The target was the bacterial monooxygenase ydhR.

Target sequence: MSVILQFDFELPPEVLGDALTASAQDLAKSITQEPGFIAKIWTENLQTGDAGGLYLFEDEASALKYAEMHSVRAVQMGGVNPRFKIYTVNKTLSGITSGDKFTRILAE

Starting minibinder: SMEQKLRKLKAVIDFHKRMRPFMEDPKSILKELKIILSAAQEILEDGGEALREVLDDLREALEEIESIRERLEEQGIDVTDFIEELKEVIS

A model of the two together, with the target as the first chain:
């Protein structure tokens, strides 16, 4: 059953935005090859330095395996306080609240 | 402040070094080096004497861009103007 992985860590705010976009292109491509990977929305807070993403994985085992590896990699990237949670999706409630429209932000 | 600009430059340079093992596409490397140059120019243009550390950082950037130049040219990307700008700032 597909799951959402919420993975977060902290970087200096100065390296988010343009610097992260410039440096993480190959990393982003490699993430699409991870076992069980479906999708990722990259998230960042330019004021606090919080960085990470919301991932969709095919199953909890794949998400957990990735999250454990990425916790080490996030530190290698200069991140601190790597943390994650894995969720199943309440499809009924998400449907009522138009959960399928999250991707519209990519077209803005 | 000059202190804030220096902290930004060091953060971007450190981040570049930490991300470099994950970077293969020379276009990504070029974009990061341009960000480093821009941050360094803000320090130098604000009337600070050229700090030895800032100039050393720029010399490292010059070495890196020259090492990937051929790969960029294979993709149709000409970095002559960027290299000349970087050399001028260092001089």
């Amino acid at each position: 059953m597909s799951v959402i992985l919420q993975f977060d860590f902290e970087l200096p705010p100065e390296v988010l935005g343009d610097a992260l976009t410039a440096s993480a292109q190959d990393l982003a491509k490699s993430i699409t090859q991870e076992p069980g990977f479906i999708a990722k929305i990259w998230t960042e807070n330019l004021q606090t330095g919080d960085a990470g993403g919301l991932y969709l994985f095919e199953d909890e085992a794949s998400a957990l395996k990735y999250a454990e590896m990425h916790s080490v990699r996030a530190v290698q990237m200069g991140g601190v306080n790597p943390r994650f949670k894995i969720y199943t999706v309440n499809k009924t409630l998400s449907g009522i609240t138009s959960g399928d429209k999250f991707t519209r932000i990519l077209a803005e | 402040s000059m202190e804030q600009k220096l902290r930004k430059l060091k953060a971007v340079i450190d981040f570049h070094k930490r991300m470099r093992p994950f970077m293969e596409d020379p276009k990504s490397i070029l974009k990061e080096l341009k960000i480093i140059l821009s941050a360094a120019q803000e320090i130098l243009e604000d009337g600070g004497e050229a700090l030895r550390e800032v100039l050393d950082d720029l010399r490292e950037a010059l070495e890196e861009i020259e090492s990937i130049r051929e790969r960029l040219e294979e993709q149709g990307i000409d970095v002559t103007d960027f290299i000349e700008e970087l050399k001028e700032v260092i001089s």

The target–binder complexes described here were modeled, and every binding outcome is a prediction drawn from them, not a measurement.

## K8H

K8H was expected to leave affinity about the same. Histidine rested against target Glu14 much as lysine had, although binder Ser28 lost its hydrogen bond to the backbone of target Ala22. The starting design remained the template, the running best on which each variant was built.

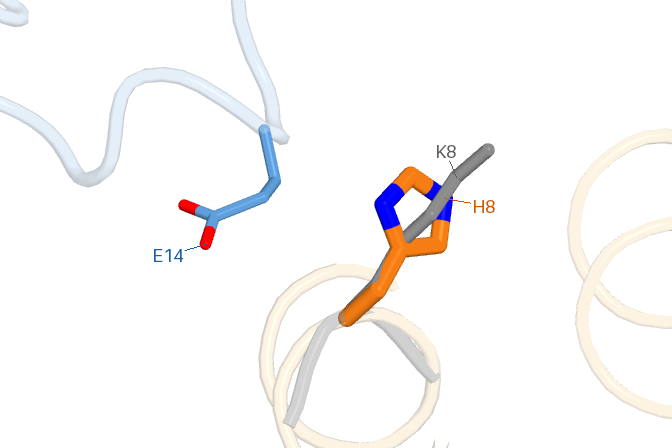
K8H beside target Glu14, with the old side chain in gray, the new one in orange and the target in blue. Each close-up shows one of several predicted models, with close polar atoms joined by dashes; the description keeps to bonds found in a majority of the models.

## F15L, R18D and D25T

Together, F15L, R18D and D25T underperformed in silico and were dropped. In the template, Phe15 lay on a hydrophobic patch of target Leu11, Val15, Ala19 and Leu20, Arg18 met target Met77 and Gly78, and the Asp25 backbone hydrogen-bonded to target Asp26. The variant could not be placed reliably, so its contacts were unknown.

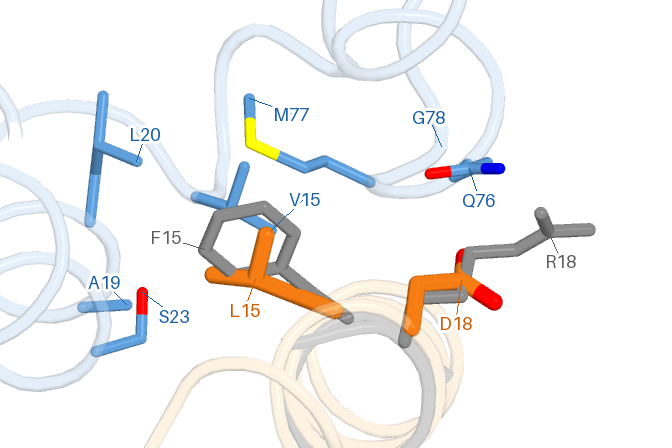
F15L and R18D, with target Val15, Leu20, Met77 and Gly78.

## E32V

E32V was computed to be favorable and entered the template. On the binder's second helix, Glu32 had only grazed target Ala19, Ala22 and Ser23, whereas valine settled against the latter two. A compact nonpolar group probably suited these small, uncharged residues better than a carboxylate. Nearby, binder Phe15 gained target Ser23 and binder Ser28 shifted from target Ala22 to Gln25, while binder Lys31 and Ile35 lost some packing.

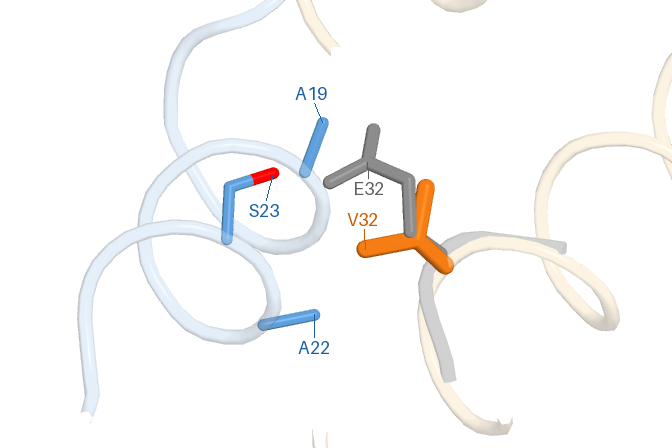
E32V with target Ala19, Ala22 and Ser23.

## F15T and F22L

The pair F15T and F22L was expected to reduce affinity sharply and was discarded. It removed one aromatic ring from the hydrophobic patch and another from against target Arg73, and no dependable binding arrangement emerged. Lost nonpolar surface was a plausible cause, though neither mutation was tested alone.

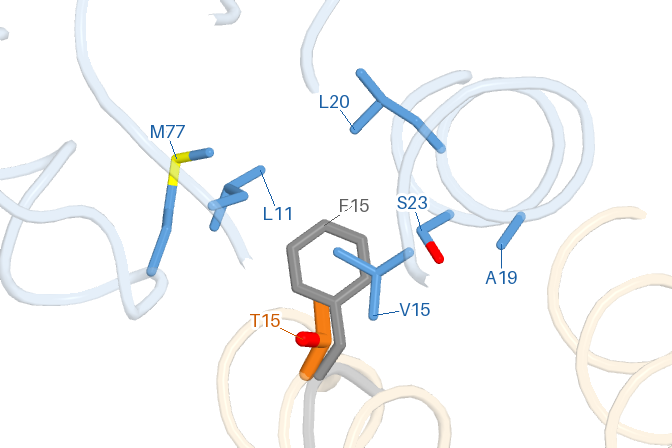
F15T among target Leu11, Val15, Leu20 and Ser23.

## R7K

R7K performed on a par with the template in silico and was not adopted. Binder Arg7 had only brushed target Glu14, while lysine formed a salt bridge with it. Ion pairs exposed to water often contribute little, which may have been the case here.

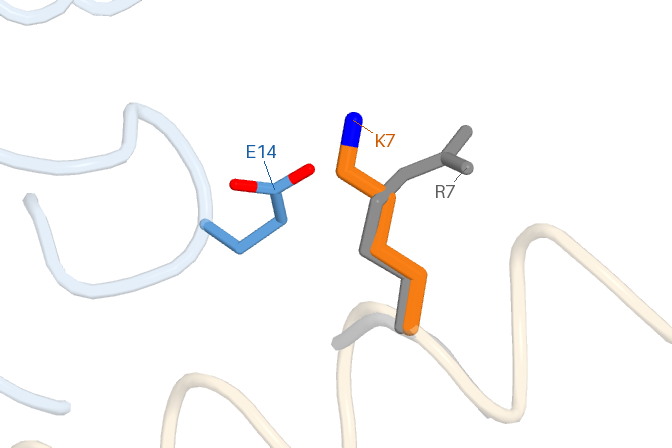
R7K next to target Glu14.

## F15W

F15W was expected to hurt, so phenylalanine stayed. Tryptophan still met target Leu11, Val15 and Leu20, and it also reached target Met77 and hydrogen-bonded to target Ser23. These added contacts did not explain the decline, though the larger ring may have fitted less comfortably.

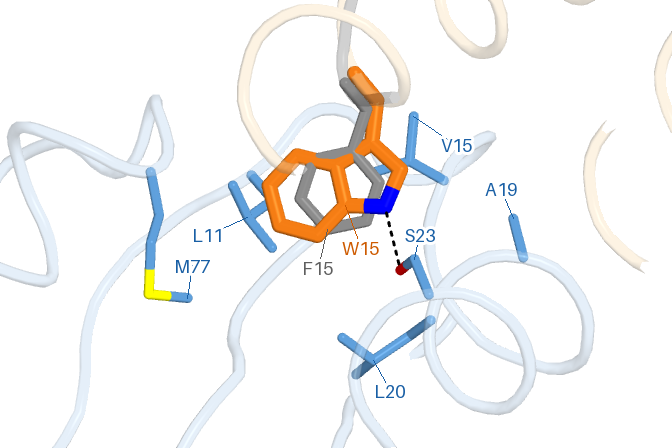
F15W with target Leu11, Val15, Leu20, Ser23 and Met77.

## A11V, S28D and A40L

Combining A11V, S28D and A40L was computed to be highly unfavorable, and the template was retained. Binder Val11 touched target Pro12, and position 40 had no steady target contact before or after. Binder Asp28 kept serine's contact with target Gln25 but brought a negative charge close to target Asp26. Repulsion was a reasonable suspect, even though binder Asp25 no longer crowded that same charge.

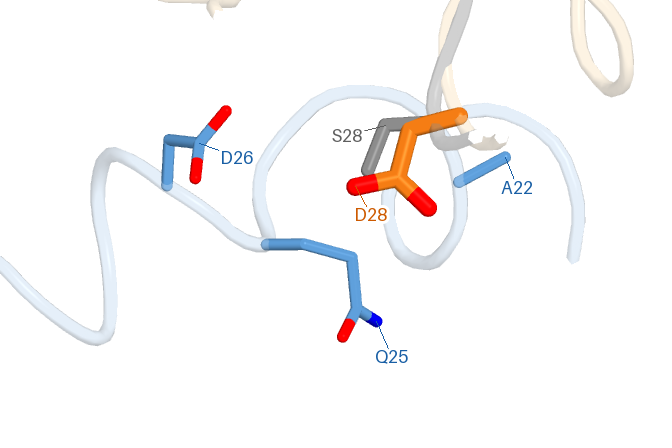
S28D near target Ala22, Gln25 and Asp26.

## R18Y, M19R and E24Q

The variant carrying R18Y, M19R and E24Q underperformed badly in silico and was set aside. Binder Met19 had nestled against target Ser23, Ala24 and Met77, with binder Arg18 also on Met77 and the binder's Glu24 backbone bonded to target Asp26. Putting a charge in methionine's place may have been costly, but the new complex was too uncertain to tell.

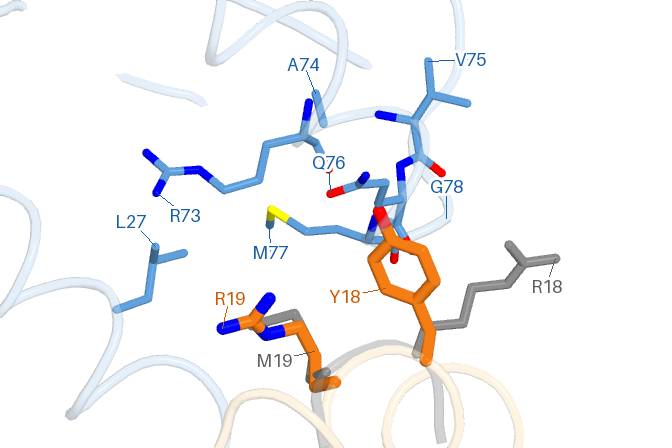
M19R and R18Y, laid onto the earlier design's pose, with target Leu27, Arg73, Met77 and Gly78.

## R18L, F22K and I35N

R18L, F22K and I35N were jointly expected to hurt a great deal, and none was kept. The original side chains had leaned on target Met77 and Gly78, Arg73, and Asp18, respectively. No trustworthy placement was found for the variant. Binder Lys22 might have repelled target Arg73, and Asn35 offered less nonpolar surface than isoleucine.

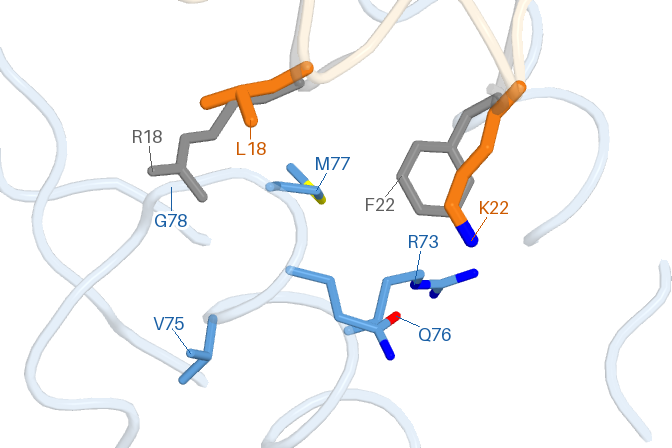
R18L and F22K with target Arg73, Met77 and Gly78.

## A11L, K31Q and I90V

With A11L, K31Q and I90V, the binder strongly outperformed the template in silico, and all three were carried forward. Binder Ala11 had scarcely reached the target, but leucine extended onto target Pro12 and Glu14. Binder Gln31 replaced lysine's glancing contact with target Ala22 with a hydrogen bond to target Gln25, from which binder Ser28 eased away. Binder Ile35 also regained target Ala19.

Position 90 made no steady target contact. The added packing and hydrogen bond were therefore likely contributors, although their shares could not be separated.

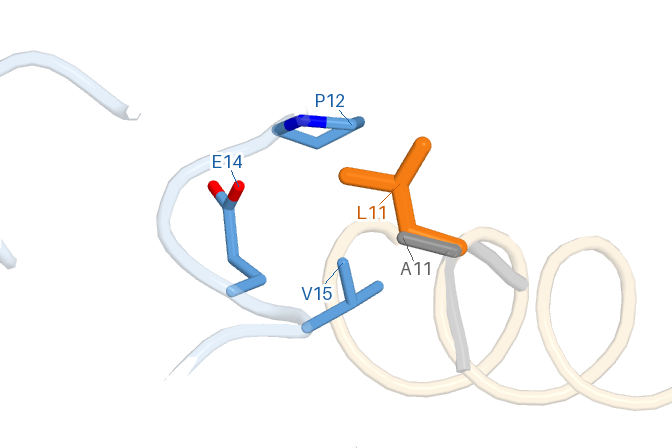
A11L with target Pro12, Glu14 and Val15.

## F15Q and R18D

Pairing F15Q with R18D was expected to reduce affinity greatly, so the template stood. The mutations replaced the ring on the hydrophobic patch with a polar amide, and the long side chain on target Met77 and Gly78 with a short acid. Either could have undermined packing, but modeling did not settle on a credible complex.

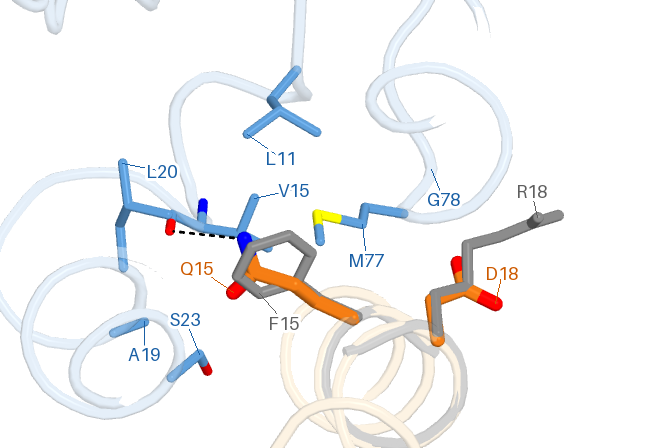
F15Q and R18D with target Leu11, Val15, Leu20, Met77 and Gly78.

## R7E

The charge reversal R7E was computed to be roughly neutral and was not taken up. In this template, Arg7 formed a salt bridge with target Glu14, whereas glutamate made no lasting target contact. As with R7K, the result suggested that this ion pair mattered little.

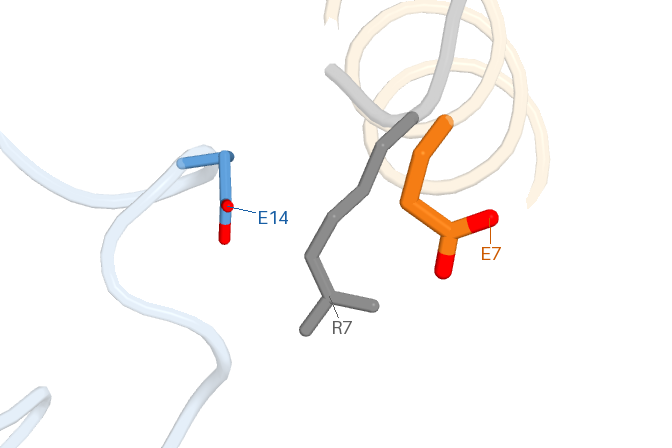
R7E and target Glu14.

## K5E, K27D and S28D

K5E, K27D and S28D together underperformed by a wide margin in silico and were rejected. Binder positions 5 and 27 had no steady target contact in either form. Where Ser28 had only skimmed the surface, Asp28 met target Gln25 and again sat near target Asp26, while binder Phe15 lost target Ser23. Local repulsion fitted both variants containing S28D, though the binder's more negative overall charge could also have mattered.

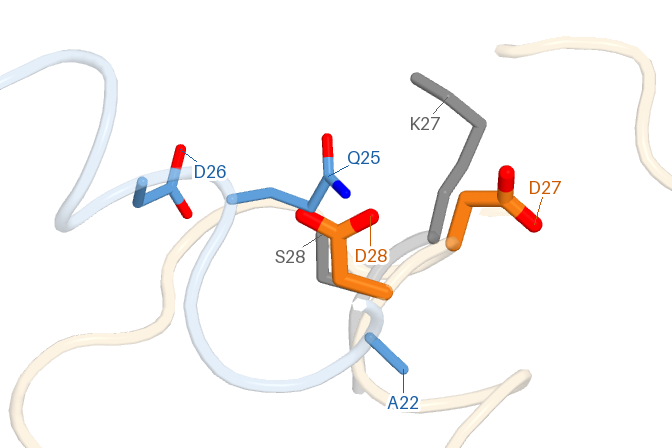
S28D and K27D with target Ala22, Gln25 and Asp26.

## L44K and K87R

L44K with K87R was expected to enhance affinity, and this variant became the template. Neither binder position, on the second and fourth helices respectively, engaged the target steadily before or after, so the contacts did not explain the gain. An effect through overall charge or the binder's own fold was possible.

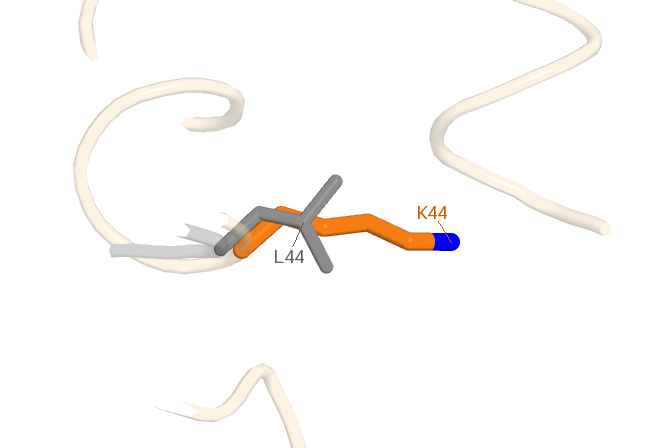
L44K, with no target residue close enough to be drawn.

## M23E

On its own, M23E was computed to be very unfavorable, and methionine was retained. From the loop after the binder's first helix, Met23 had pressed against target Ser23, while glutamate made only faint contact with target Ser23 and Asp26. Binder Gln31 also lost its hydrogen bond to target Gln25. The cost probably came from giving up packing while placing an acid near another acid.

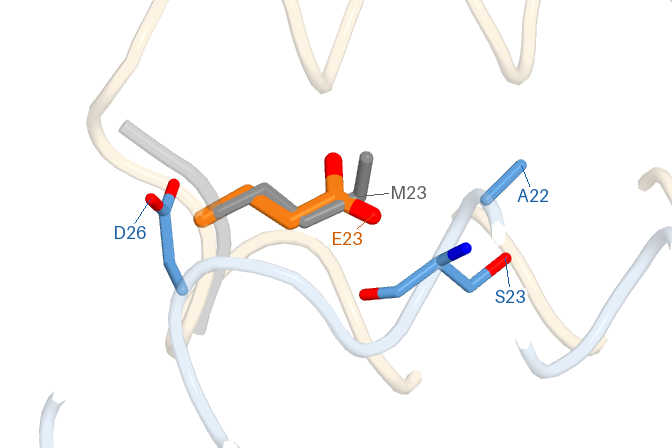
M23E with target Ala22, Ser23 and Asp26.

## F15S, M19S and V32A

The set F15S, M19S and V32A was expected to hurt severely and went no further. All three shortened side chains that had covered the target, from its Leu11, Val15 and Leu20 across to Ala22, Ser23, Ala24 and Met77. The variant had no well-defined position on the target, consistent with too little hydrophobic surface remaining.

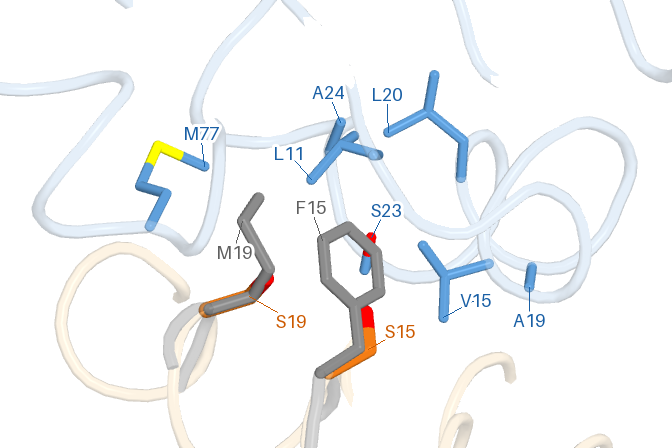
F15S and M19S with target Leu11, Val15, Leu20, Ala24 and Met77.

## K8A, F15Y and E24H

A variant with K8A, F15Y and E24H underperformed in silico, leaving the template unchanged. Binder Ala8 still touched target Glu14, and binder His24 kept the backbone hydrogen bond to target Asp26 while adding packing there. Binder Tyr15 stayed on the hydrophobic patch but lost target Ser23, and the binder's Arg7 salt bridge and Gln31 hydrogen bond disappeared. Tyrosine's hydroxyl may have suited the patch poorly, but its effect was not isolated.

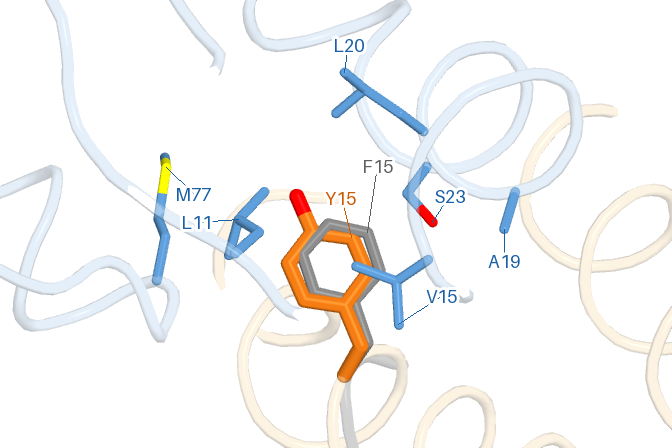
F15Y with target Leu11, Val15, Leu20 and Ser23.

## F15R

F15R was expected to reduce affinity drastically and was not kept. Arginine still reached target Leu11 and Val15 but gave up Leu20 and Ser23, and binder Ile35 came off target Asp18. New contacts from binder Phe22 and Gln31 did not compensate, probably because a charged group is costly to hold against a nonpolar patch.

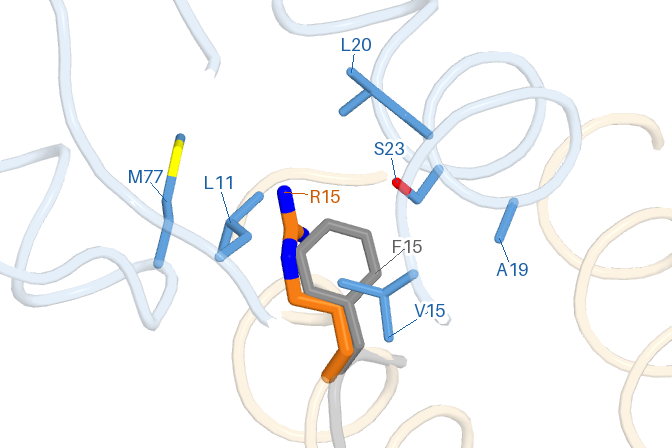
F15R amid target Leu11, Val15, Leu20 and Ser23.

## What ydhR wants from a binder

The best design carried A11L, K31Q, E32V, L44K, K87R and I90V. It far outperformed the starting binder in silico, with a confidently predicted interface.

Final sequence: SMEQKLRKLKLVIDFHKRMRPFMEDPKSILQVLKIILSAAQEIKEDGGEALREVLDDLREALEEIESIRERLEEQGIDVTDFIEELREVVS

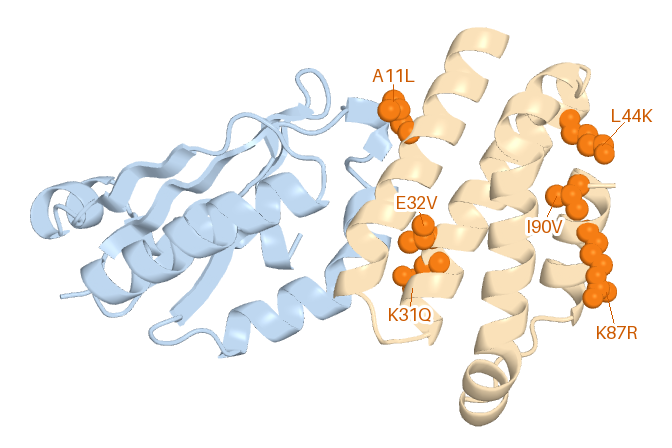
The final complex, with the target in pale blue, the binder in pale orange and side chains that differ from the start as orange spheres.

The predictions favored a hydrophobic center, with binder Phe15 on target Leu11, Val15, Leu20 and Ser23. Every variant that replaced it fared worse, including tryptophan and arginine as single mutations. They also favored keeping binder Met23 on target Ser23. Binder Arg18 and Met19 around target Met77, Phe22 on target Arg73, and Ile35 on target Asp18 and Ala19 extended the packing, although these were only changed in combinations.

Around that center, the predictions preferred a compact nonpolar valine at binder position 32. As part of one combination, they also favored leucine at 11 reaching target Pro12 and glutamine at 31 hydrogen-bonding to target Gln25. Binder positions 7 and 8 tolerated the single mutations tried. The modeled outcomes argued against shrinking the central side chains, putting polar or charged groups on the hydrophobic patch, and adding acidic side chains near target Asp26, which the binder's loop already held through backbone hydrogen bonds.